Side-chain substitutions in a minibinder for a periplasmic binding protein

The target is a periplasmic binding protein from Rhodospirillaceae. Its site is built largely from loops and mixes aromatic side chains with charged ones, especially arginines.

Target sequence: MNRLTILSILILSLAGPAGAGDKVRVMSIDNCANQLILVLADRDQIVSLAKGGEVTTLPEIKALAEGLPRNERSAEEIIRARPDVLFYGTWTGSTAMTVKRLGIRAIRLEPPRDVEQAKQQIVDIAKMLGHEERGRALAARIAHQQEDAAARRPETHLHGLVYRSGGYAYGADTLVDSIMQTAGIDNVAARLGQRLAGTIEMETVLMAAPQVLLDDQLRDRADPRIATDFLAHPALRRGLPQVARIQFPMAFWLCGGAATPIAIDTLSTLVDTHRATLEGRR

Starting sequence of the 70-residue minibinder: SENDMRMKIKEDKEKGTVTFEVAGVNNEADMDELEYVVSQIRYPKGLEVVLLEKDDDGKLHVILAKDDDN

The two are predicted to dock like this:
């Protein structure tokens, strides 16, 4: 009885959890997951990072990736590497499904819909990596920047729009919208009833008469004229002659993570500067 | 301008697919932008990118379809 019970427990224990000192081995096939892993994991936990994202990542975050392996986001690489956890996104969902069927733990990183979800995602990912304290520290830094922005924010918001080449804008339920609100910009796209990303016709933008146009996409710094050409469009210049045109790189708010507190602080400062200028013109 | 990324979004409700037909993708920065834009556009629940191909005219086709684990 006791020997069979001990043997049964021992058999189950032999199939039990990995040793207490083993670090989670993480692989990413998503650019936003890259940025989270870079600030939350130990370097020796990182199996590899997805290729790309260099121009869409703030320099201080990009520097953390120096010397780390990159992958081509292929199922073969993932199977060969056998990570303990794989992070993927919408772009790489088909690859993730393939490797899930082979027993690899794959976790989808959903785009956060606001700053609160971004903070929760940070804590959740940090827990998975065995570094909950790092996640809580980053979330607390984001909360601090939200408080500082709120303390400086006047009751009257500026009316603004992220309006990109191709006519794209970001409406309600986006991290972009959430950071705009935090910085004291009422999002014209959300006011027009847009949820998430979508197109807005230029005539509709002109009729909405935003005070601020924010344009900077995943900008190639080698040719800044791409963003300038769109915001310099004759219809926008003629229709919105006094609009403030602010260049705000996509790297600040493309992904939730270490960029988020920097984005809140930077945008809030820019808004304060432009508001003071507009009020001084009176 | 002709250098700007431009896209058309086509939904096939019968097949349950969404296709992005994209012009103006010329380098890795353009690919990063496309990946970001695709991730930010609302889709019917359960769609993932299942195919990425370039046609003879240089236009990129991004096809989203339902996959099992969504």
């Amino acid at each position: 009885m006791n020997r069979l019970t001990i043997l049964s427990i021992l058999i189950l224990s032999l199939a039990g959890p990995a040793g207490a000192g083993d670090k989670v081995r993480v692989m990413s096939i998503d650019n936003c997951a890259n940025q989270l892993i870079l600030v939350l994991a130990d370097r020796d936990q990182i199996v590899s990072l997805a290729k790309g994202g260099e121009v869409t990542t703030l320099p201080e975050i990009k520097a953390l990736a120096e010397g780390l392996p990159r992958n081509e986001r292929s199922a073969e690489e993932i199977i060969r590497a056998r990570p303990d956890v794989l992070f993927y996104g919408t772009w790489t969902g088909s690859t993730a499904m393939t490797v899930k069927r082979l027993g690899i733990r794959a976790i989808r990183l959903e785009p956060p819909r606001d700053v609160e979800q971004a903070k929760q995602q940070i804590v959740d990912i940090a827990k998975m990596l065995g570094h909950e304290e790092r996640g809580r520290a980053l979330a607390a830094r984001i909360a601090h920047q939200q408080e500082d922005a709120a303390a400086r924010r006047p009751e009257t918001h500026l009316h603004g729009l992220v309006y990109r080449s191709g006519g794209y804008a970001y409406g309600a339920d986006t991290l972009v919208d959430s950071i705009m609100q935090t910085a004291g910009i009422d999002n014209v796209a959300a006011r027009l009833g847009q949820r998430l990303a979508g197109t807005i016709e230029m005539e509709t933008v002109l009729m909405a008469a935003p005070q601020v146009l924010l344009d900077d996409q995943l900008r190639d710094r080698a040719d800044p004229r791409i963003a300038t050409d769109f915001l310099a469009h004759p219809a926008l210049r003629r229709g919105l002659p006094q609009v403030a045109r602010i260049q705000f790189p996509m790297a600040f708010w493309l992904c939730g993570g270490a960029a988020t507190p920097i984005a809140i602080d930077t945008l809030s400062t820019l808004v304060d500067t432009h508001r003071a200028t507009l009020e001084g013109r009176r | 301008s002709e250098n700007d990324m431009r896209m058309k979004i086509k939904e096939d409700k019968e097949k349950g697919t969404v296709t992005f037909e994209v012009a103006g993708v010329n380098n890795e920065a353009d690919m990063d932008e496309l990946e970001y834009v695709v991730s930010q556009i609302r889709y019917p629940k359960g769609l993932e990118v299942v195919l990425l191909e370039k046609d003879d005219d240089g236009k990129l086709h991004v096809i989203l379809a339902k996959d099992d684990d969504n």

The binder meets the site mainly through a helix and neighboring strands. None of these binders has been made or assayed, and all structures and binding effects are computed. Each mutant is compared with the parent, the best design up to that point.

The first mutant combines N3D and I41V. Binder Asn3 has no lasting target contact, while helical Ile41 rests against target Ala197. Predicted affinity rises. Asp3 remains free and Val41 still meets Ala197, so the contacts do not explain the gain. Both substitutions enter the parent.

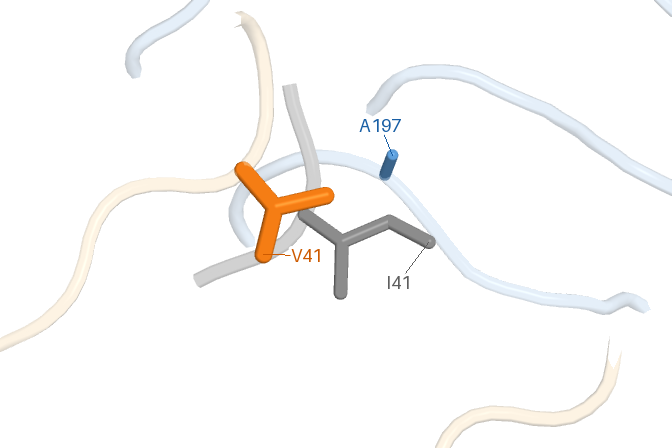
I41V beside target Ala197, with the old side chain gray, the new one orange and target residues blue. Here and below, any dashes link polar atoms that lie close in one sampled model; a bond that most other predictions lack is treated as absent in the text.

N70D changes the binder's last residue, which only grazes target Met97. Predicted affinity is essentially unchanged. Asp70 finds no steady partner, suggesting that this loop end contributes little, and the parent stays.

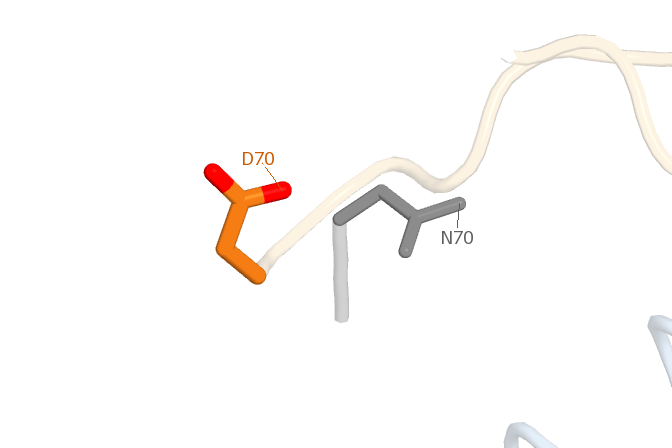
N70D, with the old binder laid onto the new pose and no target residue near enough to draw.

Q40I replaces a helical glutamine that lies against target Leu254 and hydrogen-bonds to its backbone. The mutant comes out far behind in the prediction, with no reliable placement on the target. Isoleucine cannot make that bond, and its branch close to the backbone may fit poorly here.

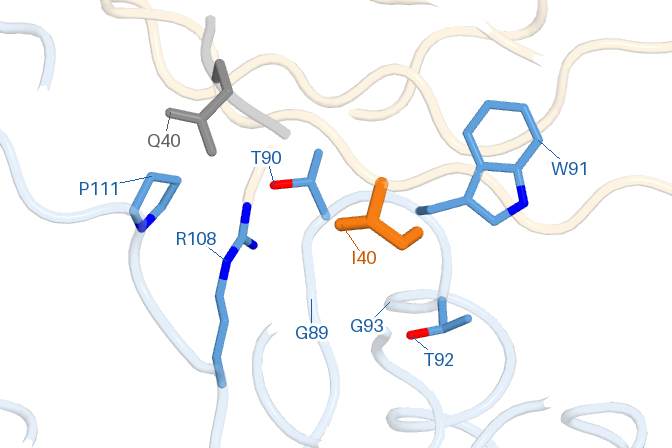
Q40I laid onto the parent's pose, with target Thr90, Trp91, Arg108 and Pro111.

A29F and E48T alter binder Ala29, a helical residue touching target Val55, and Glu48, a strand residue that meets target Gly93 and forms a salt bridge with Arg108. The pair is expected to reduce affinity greatly. The binding mode becomes uncertain; crowding by the ring or loss of the salt bridge could be responsible.

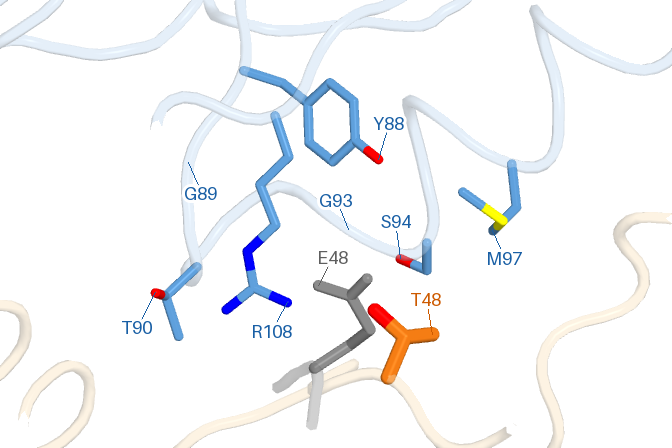
E48T near target Gly93, Met97 and Arg108.

R42W and V62W introduce two tryptophans. The binder's helical Arg42 hydrogen-bonds to the backbone of target Pro111 and lies against the like-charged Arg113, while strand residue Val62 contacts target Trp91. Predicted affinity falls sharply, and no dependable complex emerges. Either bulky ring may be too large for its place.

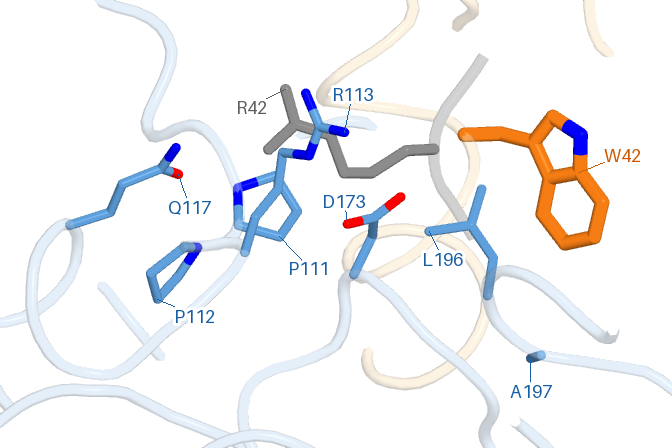
R42W laid onto the parent's pose, with target Pro111, Arg113 and Leu196.

I9W changes a strand residue that brushes target Ala197. Its companion, E35L, replaces a helical glutamate that engages target Asn31 by a hydrogen bond, Arg73 by a salt bridge and Trp91 by packing. The mutant comes out behind in the prediction. Trp9 has no steady partner, Leu35 keeps only Trp91, and binder Asp32 and Val49 lose hydrogen bonds to the target's backbone. These polar losses may account for the decline.

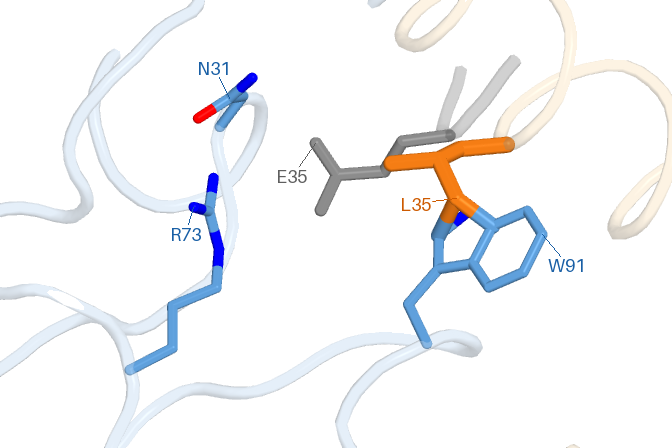
E35L with target Asn31, Arg73 and Trp91.

G46D and L52Q change a loop glycine at the edge of target Arg108 and a strand leucine against target Trp91. Predicted affinity holds about level, and the parent is retained. Asp46 gains no steady contact, while Gln52 still leans on Trp91, apparently an adequate substitute for leucine.

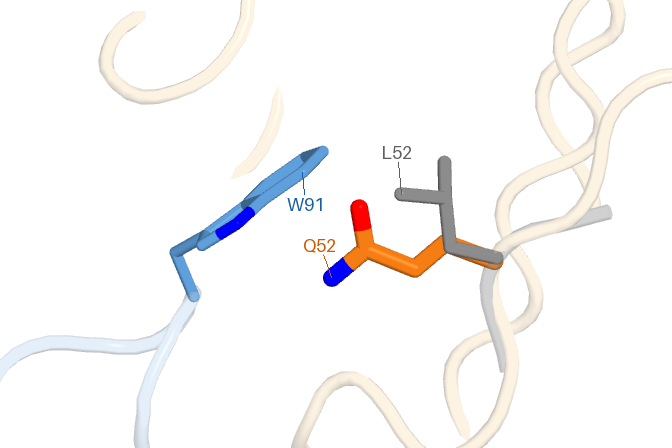
L52Q beside target Trp91.

R42F and E48Y put aromatic rings in place of binder Arg42, by target Pro111 and Arg113, and Glu48, the partner of target Arg108. Predicted affinity falls steeply. The binder shifts, leaving Phe42 without a steady contact and Tyr48 against target Gly93, Ser94 and Met97. This packing seems a poor exchange for the lost hydrogen bond and salt bridge.

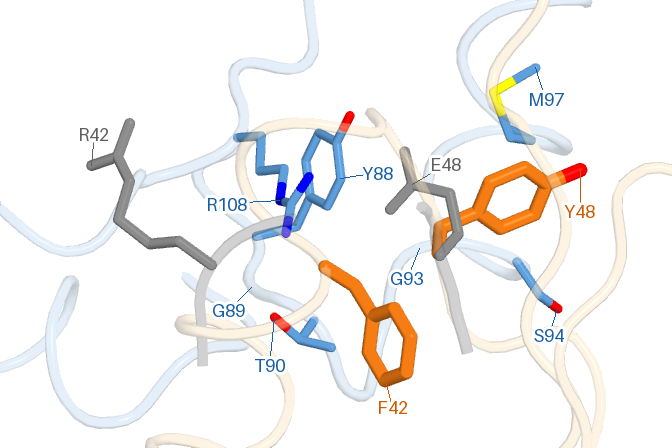
E48Y and R42F, with target Gly93, Ser94, Met97 and Arg108.

Q40L and Y43F both lie in the binder's helix, where Gln40 bonds to the backbone of target Leu254 and Tyr43 has no lasting contact. Together they are expected to enhance affinity greatly, and both are carried forward. The binder settles into a different position, with Leu40 among target Pro111, Tyr170, Thr174 and Leu196, and Phe43 against Glu110. Binder Glu33 now lies on target Tyr168 and Tyr170. Burying leucine in this largely nonpolar pocket plausibly helps, and the contrast with Q40I suggests that shape matters, although Y43F may share the credit.

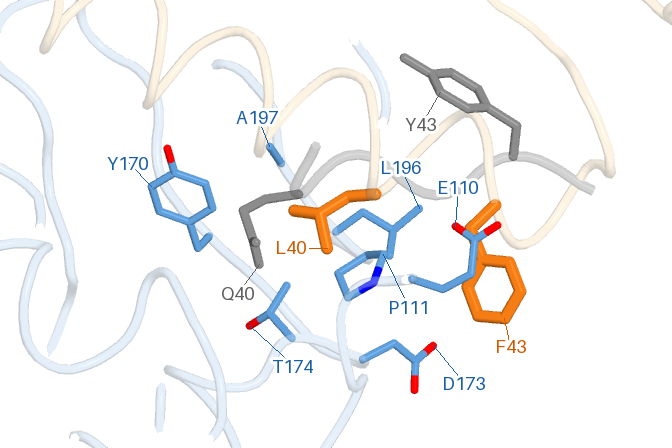
Q40L and Y43F with target Glu110, Pro111, Tyr170, Thr174 and Leu196.

R42D is paired with V62Y. In the new parent, Arg42 hydrogen-bonds to target Thr90, lies against Arg108 and forms a salt bridge with Glu110, while binder Val62 still touches target Trp91. The mutant comes out far behind in the prediction. Asp42 pairs with target Arg113 and Arg195 instead, and Tyr62 leaves Trp91. The new salt bridges apparently cannot offset what is lost.

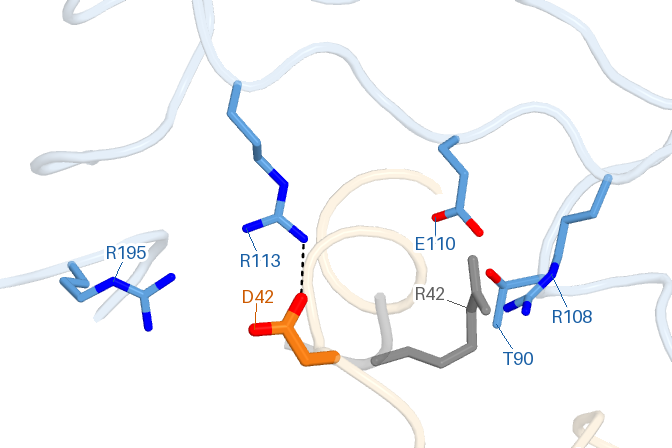
R42D with target Thr90, Arg108, Glu110, Arg113 and Arg195.

E33R and R42E reverse two helical charges. Binder Glu33 forms salt bridges with target Arg164 and Arg219 and hydrogen bonds with Tyr168 and Tyr170, while Arg42 pairs with target Glu110. Predicted affinity falls. Arg33 reaches target Asp216 but sits beside the positive Arg164. Glu42 keeps the bond to target Thr90 and pairs with Arg108, which binder Glu48 loses. The original charges seem better matched to the site.

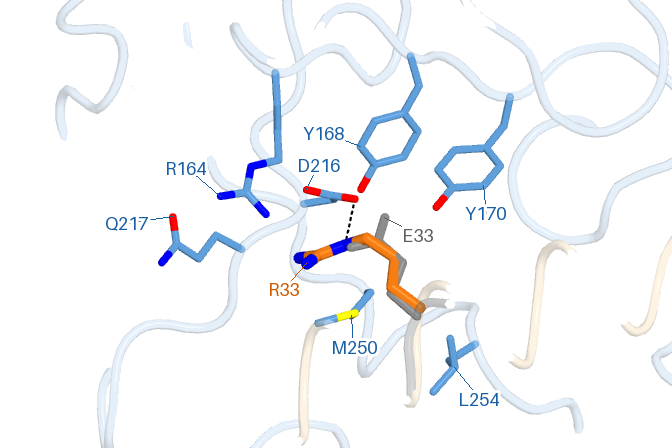
E33R with target Arg164, Tyr168, Tyr170 and Asp216.

E28R changes a helical residue that skims target Gly52 and Gly53, and R42H replaces the binder's link to target Thr90 and Glu110. The combination is expected to reduce affinity markedly. Arg28 approaches the like-charged target Arg73, while His42 touches Thr90 and hydrogen-bonds to Arg108 but lacks the Glu110 salt bridge. Both repulsion and lost pairing may contribute.

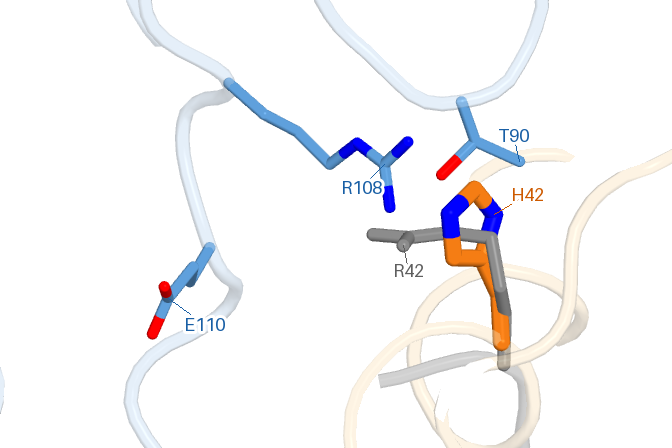
R42H with target Thr90, Arg108 and Glu110.

S1F changes the binder's first residue, a loop serine with no steady target contact. Predicted affinity falls sharply. Phe1 finds no partner either, yet the binder moves, and its Met5 loses target Tyr168 while its Arg42 returns beside target Arg113. The local contacts do not explain this shift.

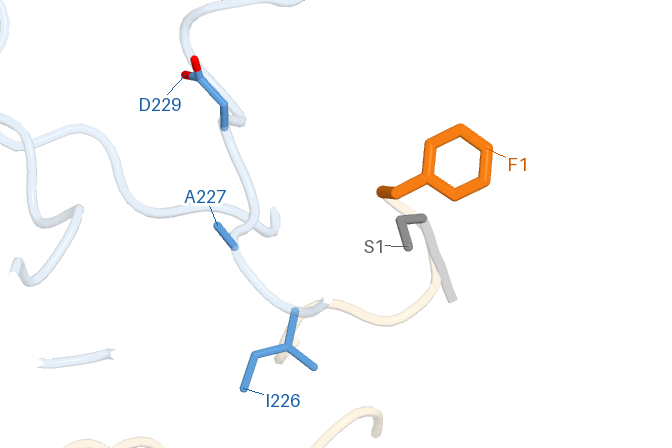
S1F with target Ile226, Ala227 and Asp229.

P44D replaces a proline in the binder's helix that scarcely reaches target Arg113. The mutant comes out ahead in the prediction and becomes the parent. Asp44 forms salt bridges with target Arg113 and Arg195 and rests against Leu196. The likely benefit is a negative charge placed between these arginines, achieved here without giving up binder Arg42 as R42D does.

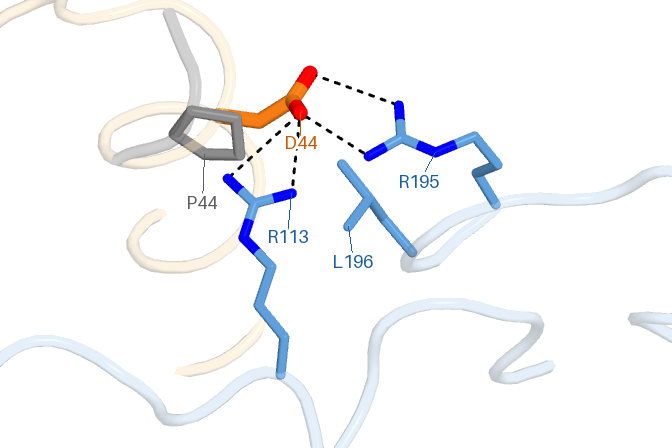
P44D with target Arg113, Arg195 and Leu196.

E33P replaces the helical glutamate held by target Arg164, Arg219, Tyr168 and Tyr170. This substitution is expected to reduce affinity. Pro33 merely touches target Arg164 and Met250, and binder Asp30 also loses its salt bridge to target Arg219. Proline may strain the helix, but the decline with E33R as well points to the missing carboxylate.

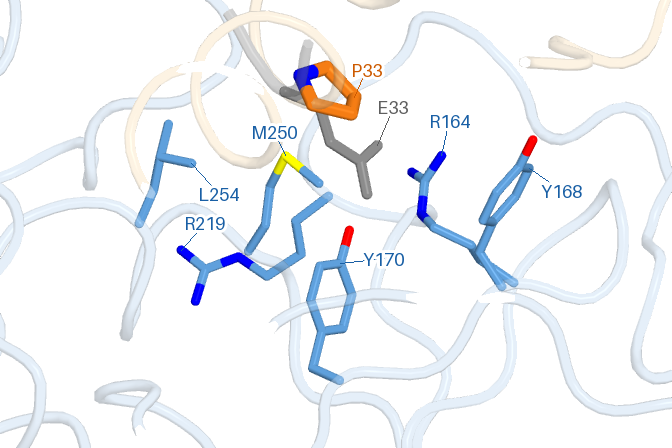
E33P with target Arg164, Tyr168, Tyr170, Arg219 and Met250.

L34F and E35S alter helical neighbors that both lie on target Trp91. Binder Glu35 also hydrogen-bonds to that residue's backbone and touches target Thr90, though it sits near the like-charged target Asp30. Predicted affinity falls a long way, and the binder has no well-defined placement. Phenylalanine may crowd Trp91, or serine may be too short to keep the glutamate's contacts.

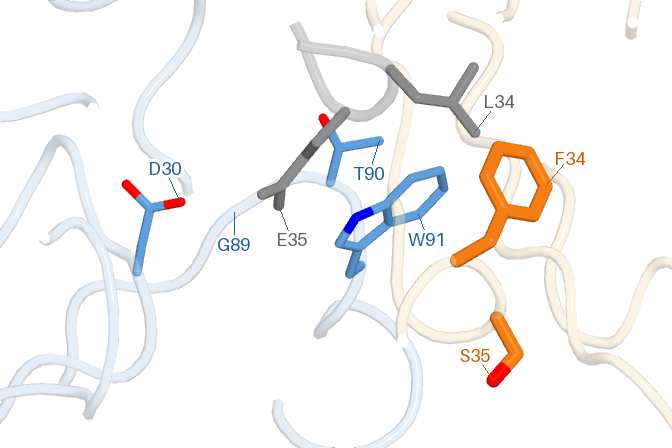
E35S and L34F laid onto the parent's pose, with target Asp30, Thr90 and Trp91.

The best design overall is the P44D mutant, carrying N3D, Q40L, I41V, Y43F and P44D. It comes out far ahead of the starting binder in the prediction, with a confidently modelled interface.

Final sequence: SEDDMRMKIKEDKEKGTVTFEVAGVNNEADMDELEYVVSLVRFDKGLEVVLLEKDDDGKLHVILAKDDDN

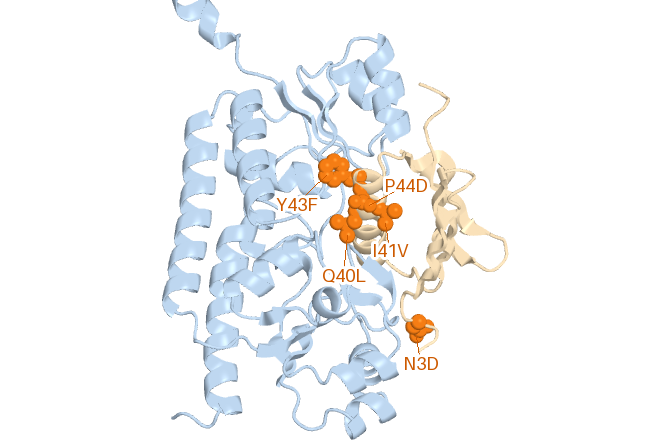
The final complex, with the target pale blue, the binder pale orange and the side chains that differ from the start as orange spheres.

For this target, the predictions favor two nonpolar patches flanked by matched charges. Binder Met31, Leu34, Val38, Val49, Leu52 and Val62 surround target Trp91, with glutamine apparently tolerated at 52. Binder Leu40 occupies the pocket of target Pro111, Tyr170, Thr174 and Leu196, with Phe43 alongside. Acidic residues are favored at binder position 33, facing target Arg164, Arg219, Tyr168 and Tyr170, and at 44, facing target Arg113 and Arg195. Binder Arg42, Glu35 and Glu48 appear worth keeping for target Glu110, Trp91 and Arg108 respectively, although each is changed only alongside another substitution.

The predictions argue against isoleucine at binder position 40, proline at 33 and phenylalanine at 1. Less certainly, since the evidence comes from double mutants, they discourage arginine facing the target's arginines at 28 or 33, and large aromatic rings at 29, 34, 42, 48 or 62.